Designing a minibinder against a Nocardia protein kinase

The site on this Nocardia protein, annotated as a protein kinase, posed a problem of mixed chemistry. Its strands exposed small and hydrophobic side chains among charged ones, with polar loops at the margins, so a binder had to cover nonpolar surface while accommodating the charges beside it. All structures and outcomes here were computed, and the effects on binding, however reasonable they look, remain unmeasured predictions.

Target sequence: MRLICAIFCATAAVGTSFWLPSVASATDVHCTADSDTDITRVDGRTACRAASGTEGRSHSAGFDGVGYANATSGAVAVGLGAAGGVGASEGVGGIPIAIGLGPDAIALTSLADVEGRPPAGVGLSIAMDGSRAQVSSTEDTVVCLGSSALAWNGTTGAGCLATPLGVVRSTPPDRADPKTVPEQQLPPE

Starting binder, 63 residues: VKKKKKVFFILYDKDGNVIGFIEFPADDDDDDDEEDIEYAKEVLEENGGDPSKVHKIIRIRFA

Modelled complex:
């Protein structure tokens, strides 16, 4: 069961053009999946994988980096990695977007419908240079680590931003007028 | 569809080339990285790759 899902063969991109263009040009790969497909493309340091289930549409790309997107249940997923970064998104519904830029940057966005909440909307994670950005709707979390990270859950309004000066998180002040609706299920303050 | 979380491994060789792109569902809060890494290397070997070439591993956990 799990072992069947784990059979990947990324070594197929064994192209003999190791060094041939590596000094002169940026490499890029693009992956698009719909109609229950799963595609992986590798070109040296650059890779993408896009997987699609029921009515999902996935777009991923690598630009000297790694992109991953996995969309099911009508989701539109986007994952981009560049300059050594990794952007990985998945959605059961919603529009998960993840963009990793620069060495060791990791951006993750995972969306799914959560009981008692509106359908998943847009989720966005952007991470640069060794930073980590993460959005998870099912865990109700946003994570910003490092010096350059942005995470935002458009369904809940939760977000964070990390800069070299520190991390700012939570709902934007543009909603300084608290509503009577349960914007916090815990203490209504 | 289920409550299981997916774990992805991106395996790199010493030159930074991607040599593995492995996905499997993880149960619950299984936090044993060493077991997952060994499994990823076994999958790589089963698909004709060389696990001794693995130099860097990025583990991606959606949660």
């Amino acid at each position: 069961m799990r072992l069947i899902c784990a059979i990947f063969c990324a070594t197929a991109a064994v192209g003999t053009s190791f060094w041939l263009p590596s000094v002169a040009s940026a490499t890029d790969v693009h992956c698009t999946a719909d109609s229950d497909t799963d595609i992986t493309r590798v070109d040296g340091r650059t890779a993408c994988r896009a997987a699609s289930g029921t009515e999902g549409r996935s777009h991923s790309a690598g630009f000297d980096g790694v992109g991953y997107a996995n969309a099911t249940s009508g989701a539109v997923a986007v994952g981009l990695g560049a300059a050594g970064g990794v952007g990985a998104s998945e959605g059961v519904g919603g529009i998960p977007i993840a963009i990793g830029l620069g060495p060791d940057a990791i951006a993750l966005t995972s969306l799914a419908d959560v009981e008692g909440r509106p359908p998943a909307g847009v989720g966005l994670s952007i991470a640069m240079d060794g930073s980590r950005a993460q959005v998870s709707s099912t865990e109700d979390t946003v994570v910003c680590l490092g010096s350059s990270a942005l995470a935002w859950n458009g369904t809940t309004g939760a977000g964070c931003l990390a800069t070299p000066l520190g991390v700012v998180r939570s709902t934007p002040p543009d909603r300084a007028d608290p509503k009577t609706v349960p914007e916090q299920q815990l203490p209504p303050e | 569809v289920k409550k299981k979380k997916k774990v992805f491994f991106i395996l790199y060789d010493k030159d930074g080339n991607v040599i593995g792109f492995i996905e499997f569902p993880a149960d619950d809060d299984d936090d044993d990285d060493e077991e997952d890494i060994e499994y990823a290397k076994e999958v790589l070997e089963e698909n004709g790759g060389d696990p001794s070439k693995v130099h860097k591993i990025i583990r991606i956990r959606f949660a």

The starting binder faced the site with three strands. Its Phe8 lay against target Tyr68, Ile10 against Val66 and Val86, and Phe21 against Arg49, Val66 and Tyr68. Binder Ile60 and Phe62 covered the region around target Ala88 and Leu108, while Glu23 and Lys56 formed salt bridges with target Arg49 and Asp104, respectively. Each mutant was compared with the baseline, the best design up to that point. Substitutions always refer to the binder.

The first mutant, p.Lys5Tyr with p.Ala63Asn, ranked about level with the baseline. Position 5, on the first strand, only grazed target Glu139 with either side chain. At the binder's C terminus, alanine had brushed target Ser136 and Glu139, whereas the asparagine amide allowed hydrogen bonds to Ser136 and Thr138. Binder Phe62 meanwhile lost touch with target Thr109. The new bonds brought no net benefit, and neither substitution was kept.

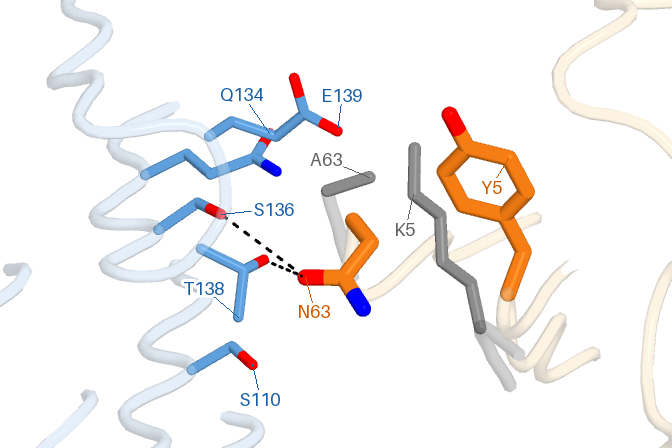
The p.Ala63Asn and p.Lys5Tyr substitutions near target Ser136, Thr138 and Glu139, with old side chains in gray, new ones in orange and target residues in blue. In every panel, a dashed line is a polar contact in that particular model; the description keeps to bonds found in a majority of the models.

Combining p.Ile22Val, p.Pro25Tyr, p.Asp27Ser and p.Tyr39Arg left the ranking essentially unchanged. The first three sat on the second strand and the fourth on the helix. None had a steady contact with the target before or after, which probably explained the indifference, and the baseline stayed.

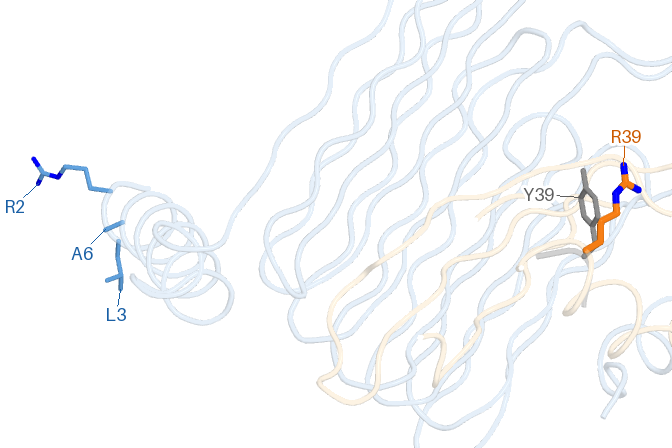
The p.Tyr39Arg substitution, drawn with target Arg2, Leu3 and Ala6.

A mutant carrying p.Gly16Gln and p.Phe21Ile also ranked about the same. Loop position 16 stayed at the fringe of target Arg45. On the second strand, Ile21 gave up the ring's contacts with target Val66 and Tyr68, settled against Ala47, Cys48 and Arg49, and made a backbone hydrogen bond to Arg49. The pose shifted: binder Glu23 traded its salt bridge for a hydrogen bond to target Tyr68, and Ile60 left Ala88. Another hydrophobic residue thus seemed tolerable at position 21, but the pair was not adopted.

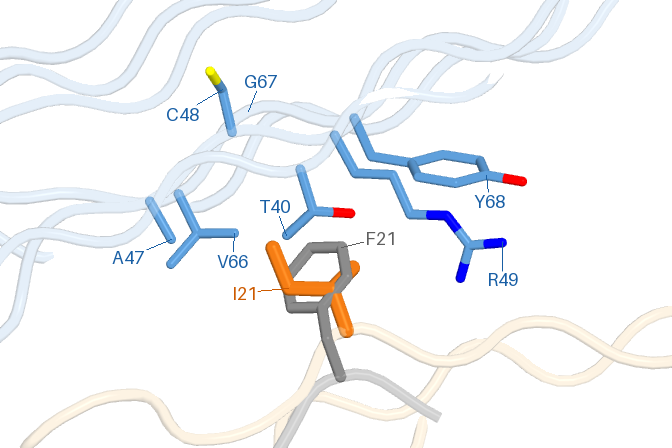
The p.Phe21Ile substitution among target Ala47, Cys48, Arg49, Val66 and Tyr68.

Pairing p.Asp27Ser with p.Ala63Asn made no real difference to the ranking, so the baseline stood. Position 27 remained out of contact, and this time Asn63 merely skimmed target Gln134, Ser136 and Glu139. Its earlier hydrogen bonds did not recur, perhaps because a terminal residue moves easily.

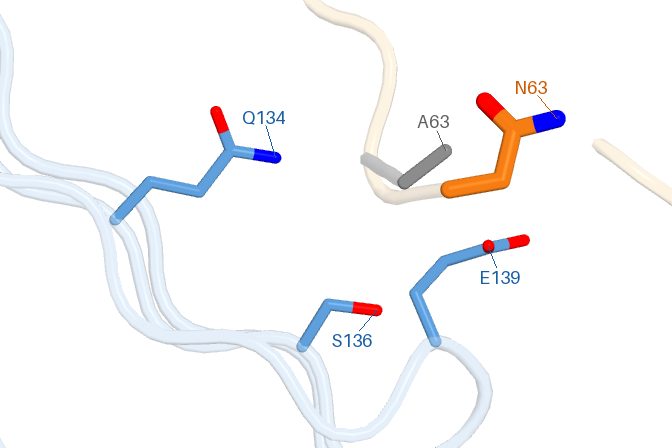
The p.Ala63Asn substitution beside target Gln134, Ser136 and Glu139.

With p.Glu23Phe and p.Phe62Arg, the design ranked worse and was set aside. No reliable pose emerged, so only the old contacts could guide interpretation. Binder Glu23 had paired with target Arg49, while Phe62, on the third strand, had spread across Tyr68, Ala88, Ser89, Glu90, Leu108, Thr109 and Ser110. Removing the acid or putting a charge in place of that broadly packed ring could each have been costly.

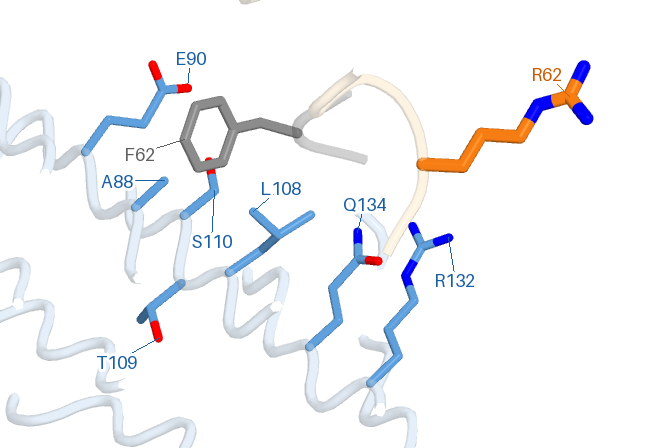
The p.Phe62Arg substitution, laid onto the earlier design's pose, near target Ala88, Glu90, Leu108 and Ser110.

The mutant with p.Phe8Val and p.Glu23Asp ranked better and became the baseline. Binder Val8 still rested on target Tyr68, and Asp23 kept both the salt bridge to Arg49 and the proximity to the like-charged Asp38. The visible gain was at binder Phe21, which now also reached target Ala47 and Cys48. Smaller side chains may have let the surfaces settle together, though neither substitution could be credited alone.

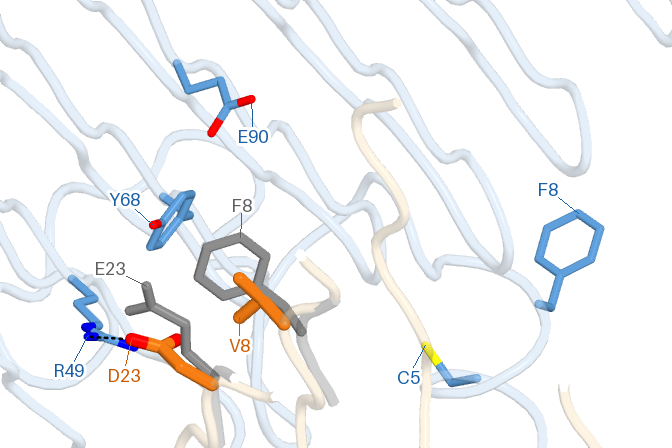
The p.Glu23Asp and p.Phe8Val substitutions, with target Arg49, Tyr68 and Glu90.

Together, p.Ile10Met, p.Asn17Ile, p.Asp23Phe and p.Ile60Val ranked far worse and were discarded. The mutant could not be placed with confidence. In the baseline, Ile10 had lain on target Val66 and Val86, Asn17 on Gly44, and Ile60 on Ala88 and Leu108, while Asp23 paired with Arg49. Reshaped hydrophobic contacts and the missing acid were plausible causes that could not be separated.

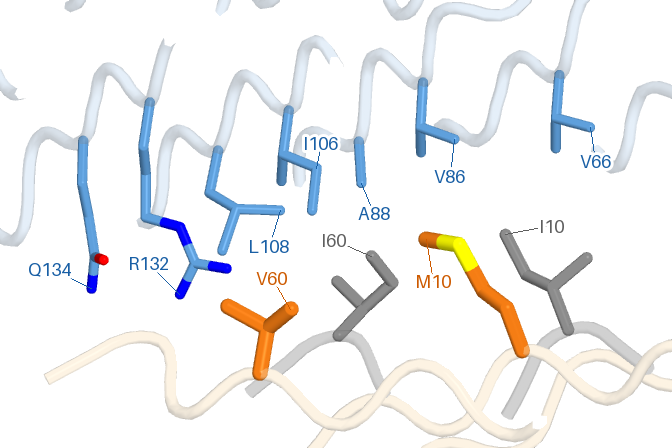
The p.Ile60Val and p.Ile10Met substitutions near target Val66, Val86, Ala88 and Leu108.

Far worse, too, was the ranking for p.Ile10Met with p.Phe21Asp, which gave no dependable pose and was dropped. Binder Phe21 had covered target Thr40, Ala47, Cys48, Arg49 and Val66. Aspartate offered little nonpolar surface and would be costly to bury, even near an arginine. Flexible methionine may also have fitted the target's Val66 and Val86 less well than branched isoleucine.

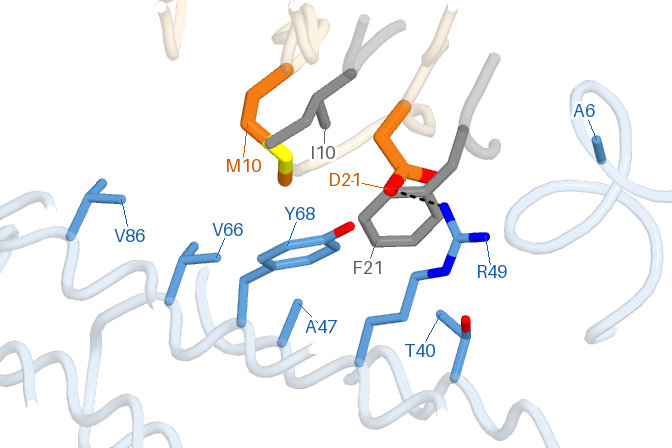
The p.Phe21Asp and p.Ile10Met substitutions, with target Thr40, Ala47, Arg49, Val66 and Val86.

The set p.Val18Ala, p.Lys56Arg, p.Ile58Val and p.Phe62Tyr ranked far worse and was not retained. Its pose was uncertain. Binder Val18 had nestled against target Val42 and Ala47, with a backbone hydrogen bond to Gly44, and alanine would fill less of that space. Tyrosine added a hydroxyl to the ring that had lain over target Tyr68 and Ala88, possibly crowding it. Binder Lys56 and Ile58 had made only glancing contacts in this baseline, making them less obvious suspects.

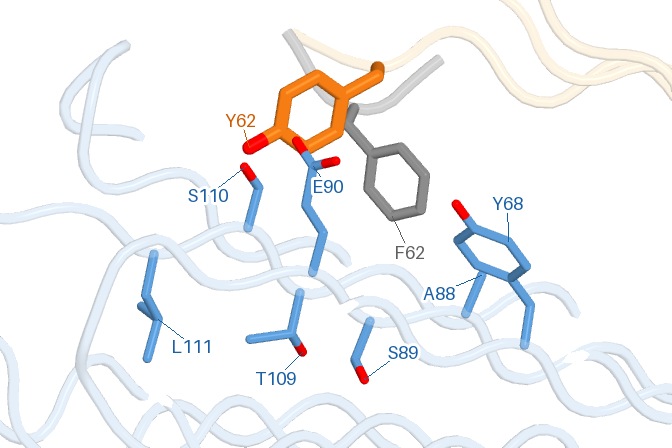
The p.Phe62Tyr substitution, laid onto the earlier design's pose, among target Tyr68, Ala88, Ser89, Glu90 and Ser110.

Introducing p.Lys6His and p.Ile60Leu produced a design that ranked better, and both were carried forward. On the first strand, Lys6 had only skirted target Tyr68, Asn70 and Glu90, whereas histidine lay against Glu90 and hydrogen-bonded to it. Leu60 preserved the contacts with target Ala88 and Leu108. A compact ring able to donate a hydrogen bond plausibly suited the acid, although leucine's different shape may also have helped.

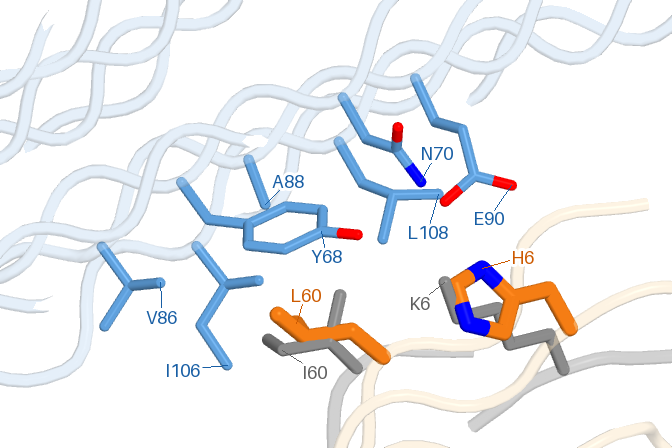
The p.Ile60Leu and p.Lys6His substitutions near target Tyr68, Ala88, Glu90 and Leu108.

The mutant bearing p.Val8Trp and p.Phe62Trp ranked far worse, leaving the baseline in place. Trp8 kept target Tyr68 and reached Ala88, and binder Leu60 gained Ile106. Trp62 retained most of phenylalanine's partners but lost Leu108. These contacts hardly explained so large a fall, though two bulky indoles sharing Tyr68 and Ala88 may have strained the fit.

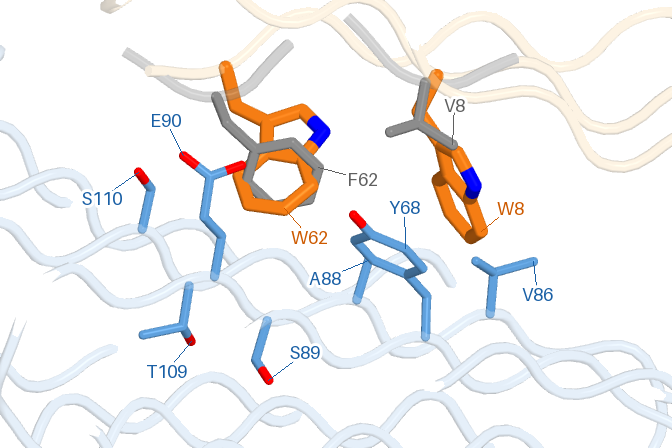
The p.Phe62Trp and p.Val8Trp substitutions over target Tyr68, Val86, Ala88 and Glu90.

The combination of p.Lys3Arg, p.Lys5Tyr, p.Arg61Val and p.Ala63Asn ranked better and replaced the baseline. Position 3 had no steady partner, Tyr5 came just within reach of target Glu139, and position 61 stayed marginal to Leu108. Where Ala63 had simply leaned on Glu139, Asn63 added backbone hydrogen bonds to target Ser110 and Thr138 and further hydrogen bonds to Ser136, Thr138 and Glu139. Binder Phe21 also gained a backbone bond to target Arg49. The terminal network was an attractive explanation, but Asn63 had twice appeared in neutral mutants, so any benefit probably depended on the surrounding sequence.

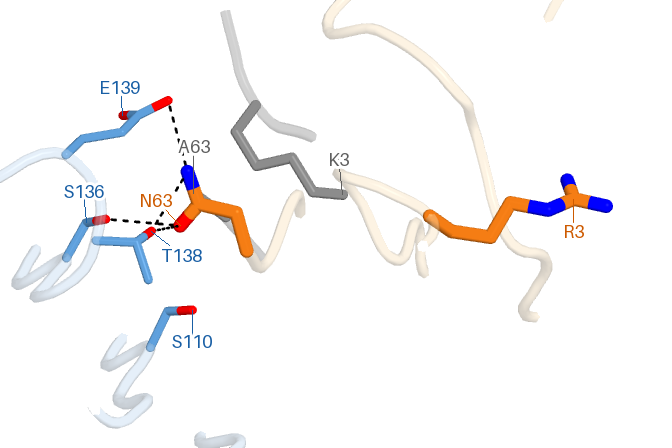
The p.Ala63Asn and p.Lys3Arg substitutions, with target Ser110, Ser136, Thr138 and Glu139.

When p.Asp23Val was joined with p.Phe62Lys, the design ranked far worse and was rejected. Val23 touched target Arg49 and Tyr68 but could not form the salt bridge. Lys62 abandoned the ring's broad footprint and scarcely reached target Ser110, while neighbouring Asn63 lost its backbone bond to that serine. Binder Leu60 picked up target Val86, apparently too little to compensate. Despite the nearby target Glu90, lysine seemed a poor replacement for a flat hydrophobic ring.

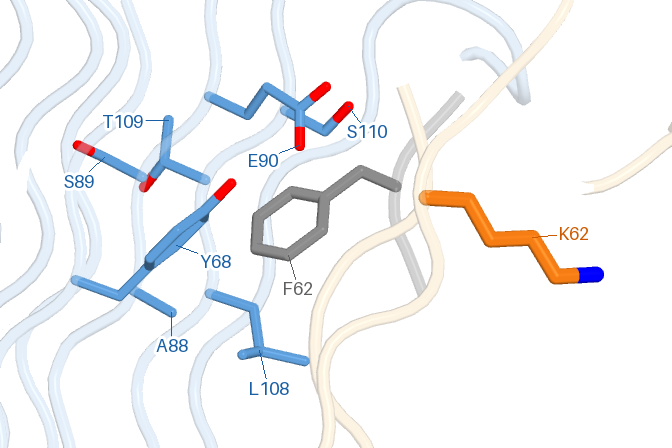
The p.Phe62Lys substitution near target Tyr68, Ala88, Glu90, Leu108 and Ser110.

A mutant with p.Phe21Lys and p.Ile58Val ranked far worse and was not kept. No trustworthy pose was obtained. Binder Ile58 had been peripheral to target Val86 and Ile106, whereas Phe21 had covered Thr40, Ala47, Cys48, Arg49, Val66 and Tyr68. Placing a positive charge on this largely nonpolar patch, beside an arginine, was the likelier cause.

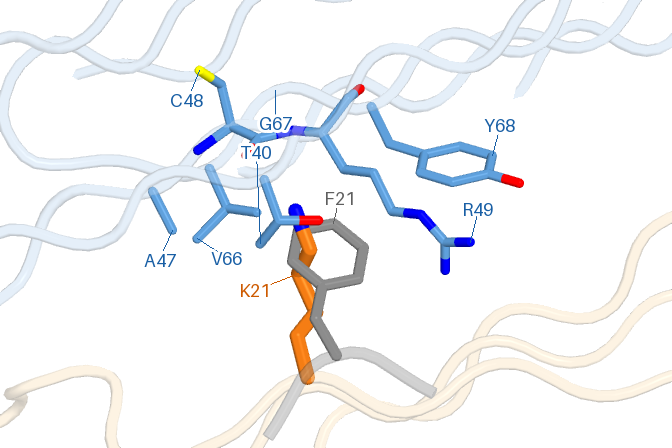
The p.Phe21Lys substitution among target Thr40, Ala47, Arg49, Val66 and Tyr68.

The substitutions p.Tyr39Arg and p.Asn47Arg left the ranking about where it was. Both sat on the binder's helix, without steady target contacts before or after. The added positive charge brought no evident advantage, and the baseline remained.

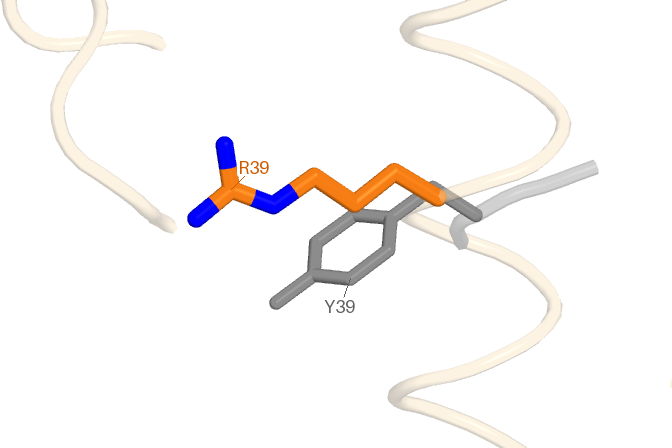
The p.Tyr39Arg substitution, with no target residue close enough to be drawn.

With p.Val1Gly and p.Ile22Val, the mutant ranked better and became the baseline. The N-terminal residue had no steady contact in either form, position 22 lost its faint touch on target Arg49, and binder Phe21 lost its backbone bond to that arginine. The contacts did not explain the improvement, and Val22 had earlier been part of a neutral mutant.

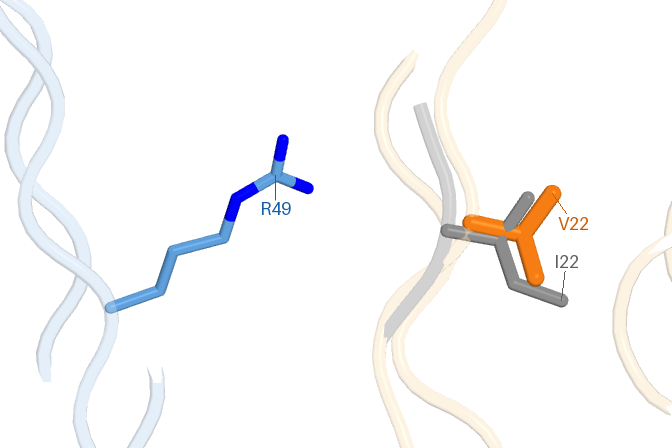
The p.Ile22Val substitution beside target Arg49.

That design was the best overall, ranking far better than the start, with a confidently predicted interface. It carried p.Val1Gly, p.Lys3Arg, p.Lys5Tyr, p.Lys6His, p.Phe8Val, p.Ile22Val, p.Glu23Asp, p.Ile60Leu, p.Arg61Val and p.Ala63Asn. In its model, binder Arg3 also formed a salt bridge with target Glu139.

Final binder: GKRKYHVVFILYDKDGNVIGFVDFPADDDDDDDEEDIEYAKEVLEENGGDPSKVHKIIRLVFN

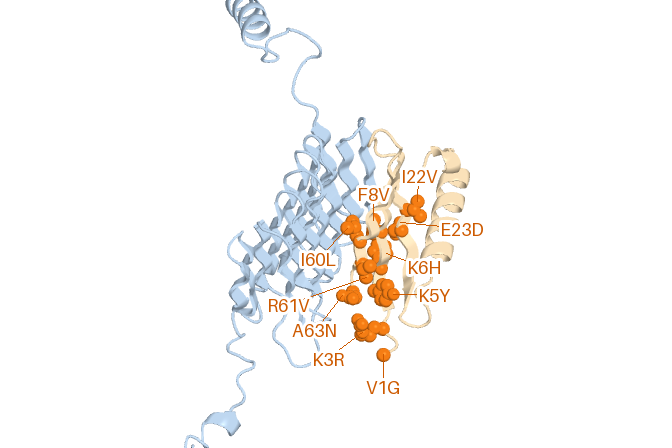
The whole final complex, with the target in pale blue, the binder in pale orange and side chains that differ from the start as orange spheres.

The predictions favored a closely fitted hydrophobic centre. Binder Phe62 covered target Tyr68, Ala88 and Leu108, and Phe21 covered the patch around Ala47, Arg49 and Val66, where isoleucine was also tolerated. Aliphatic residues completed the layer: Val8 on target Tyr68, Ile10 on Val66 and Val86, Val18 on Val42 and Ala47, and Leu60 on Leu108. At the rim, the models favored complementary polar groups, with binder His6 at target Glu90, Asp23 at Arg49, Lys56 at Asp104, and Asn63 and Arg3 at the loop bearing Glu139.

The predictions argued against charge at binder positions 21 and 62, larger rings at 62, tryptophan at 8, methionine at 10 and hydrophobic replacements for the acid at 23. Each of these came with other substitutions, so the warnings remained inferences, best supported at position 62, where every replacement tried belonged to a mutant that ranked worse.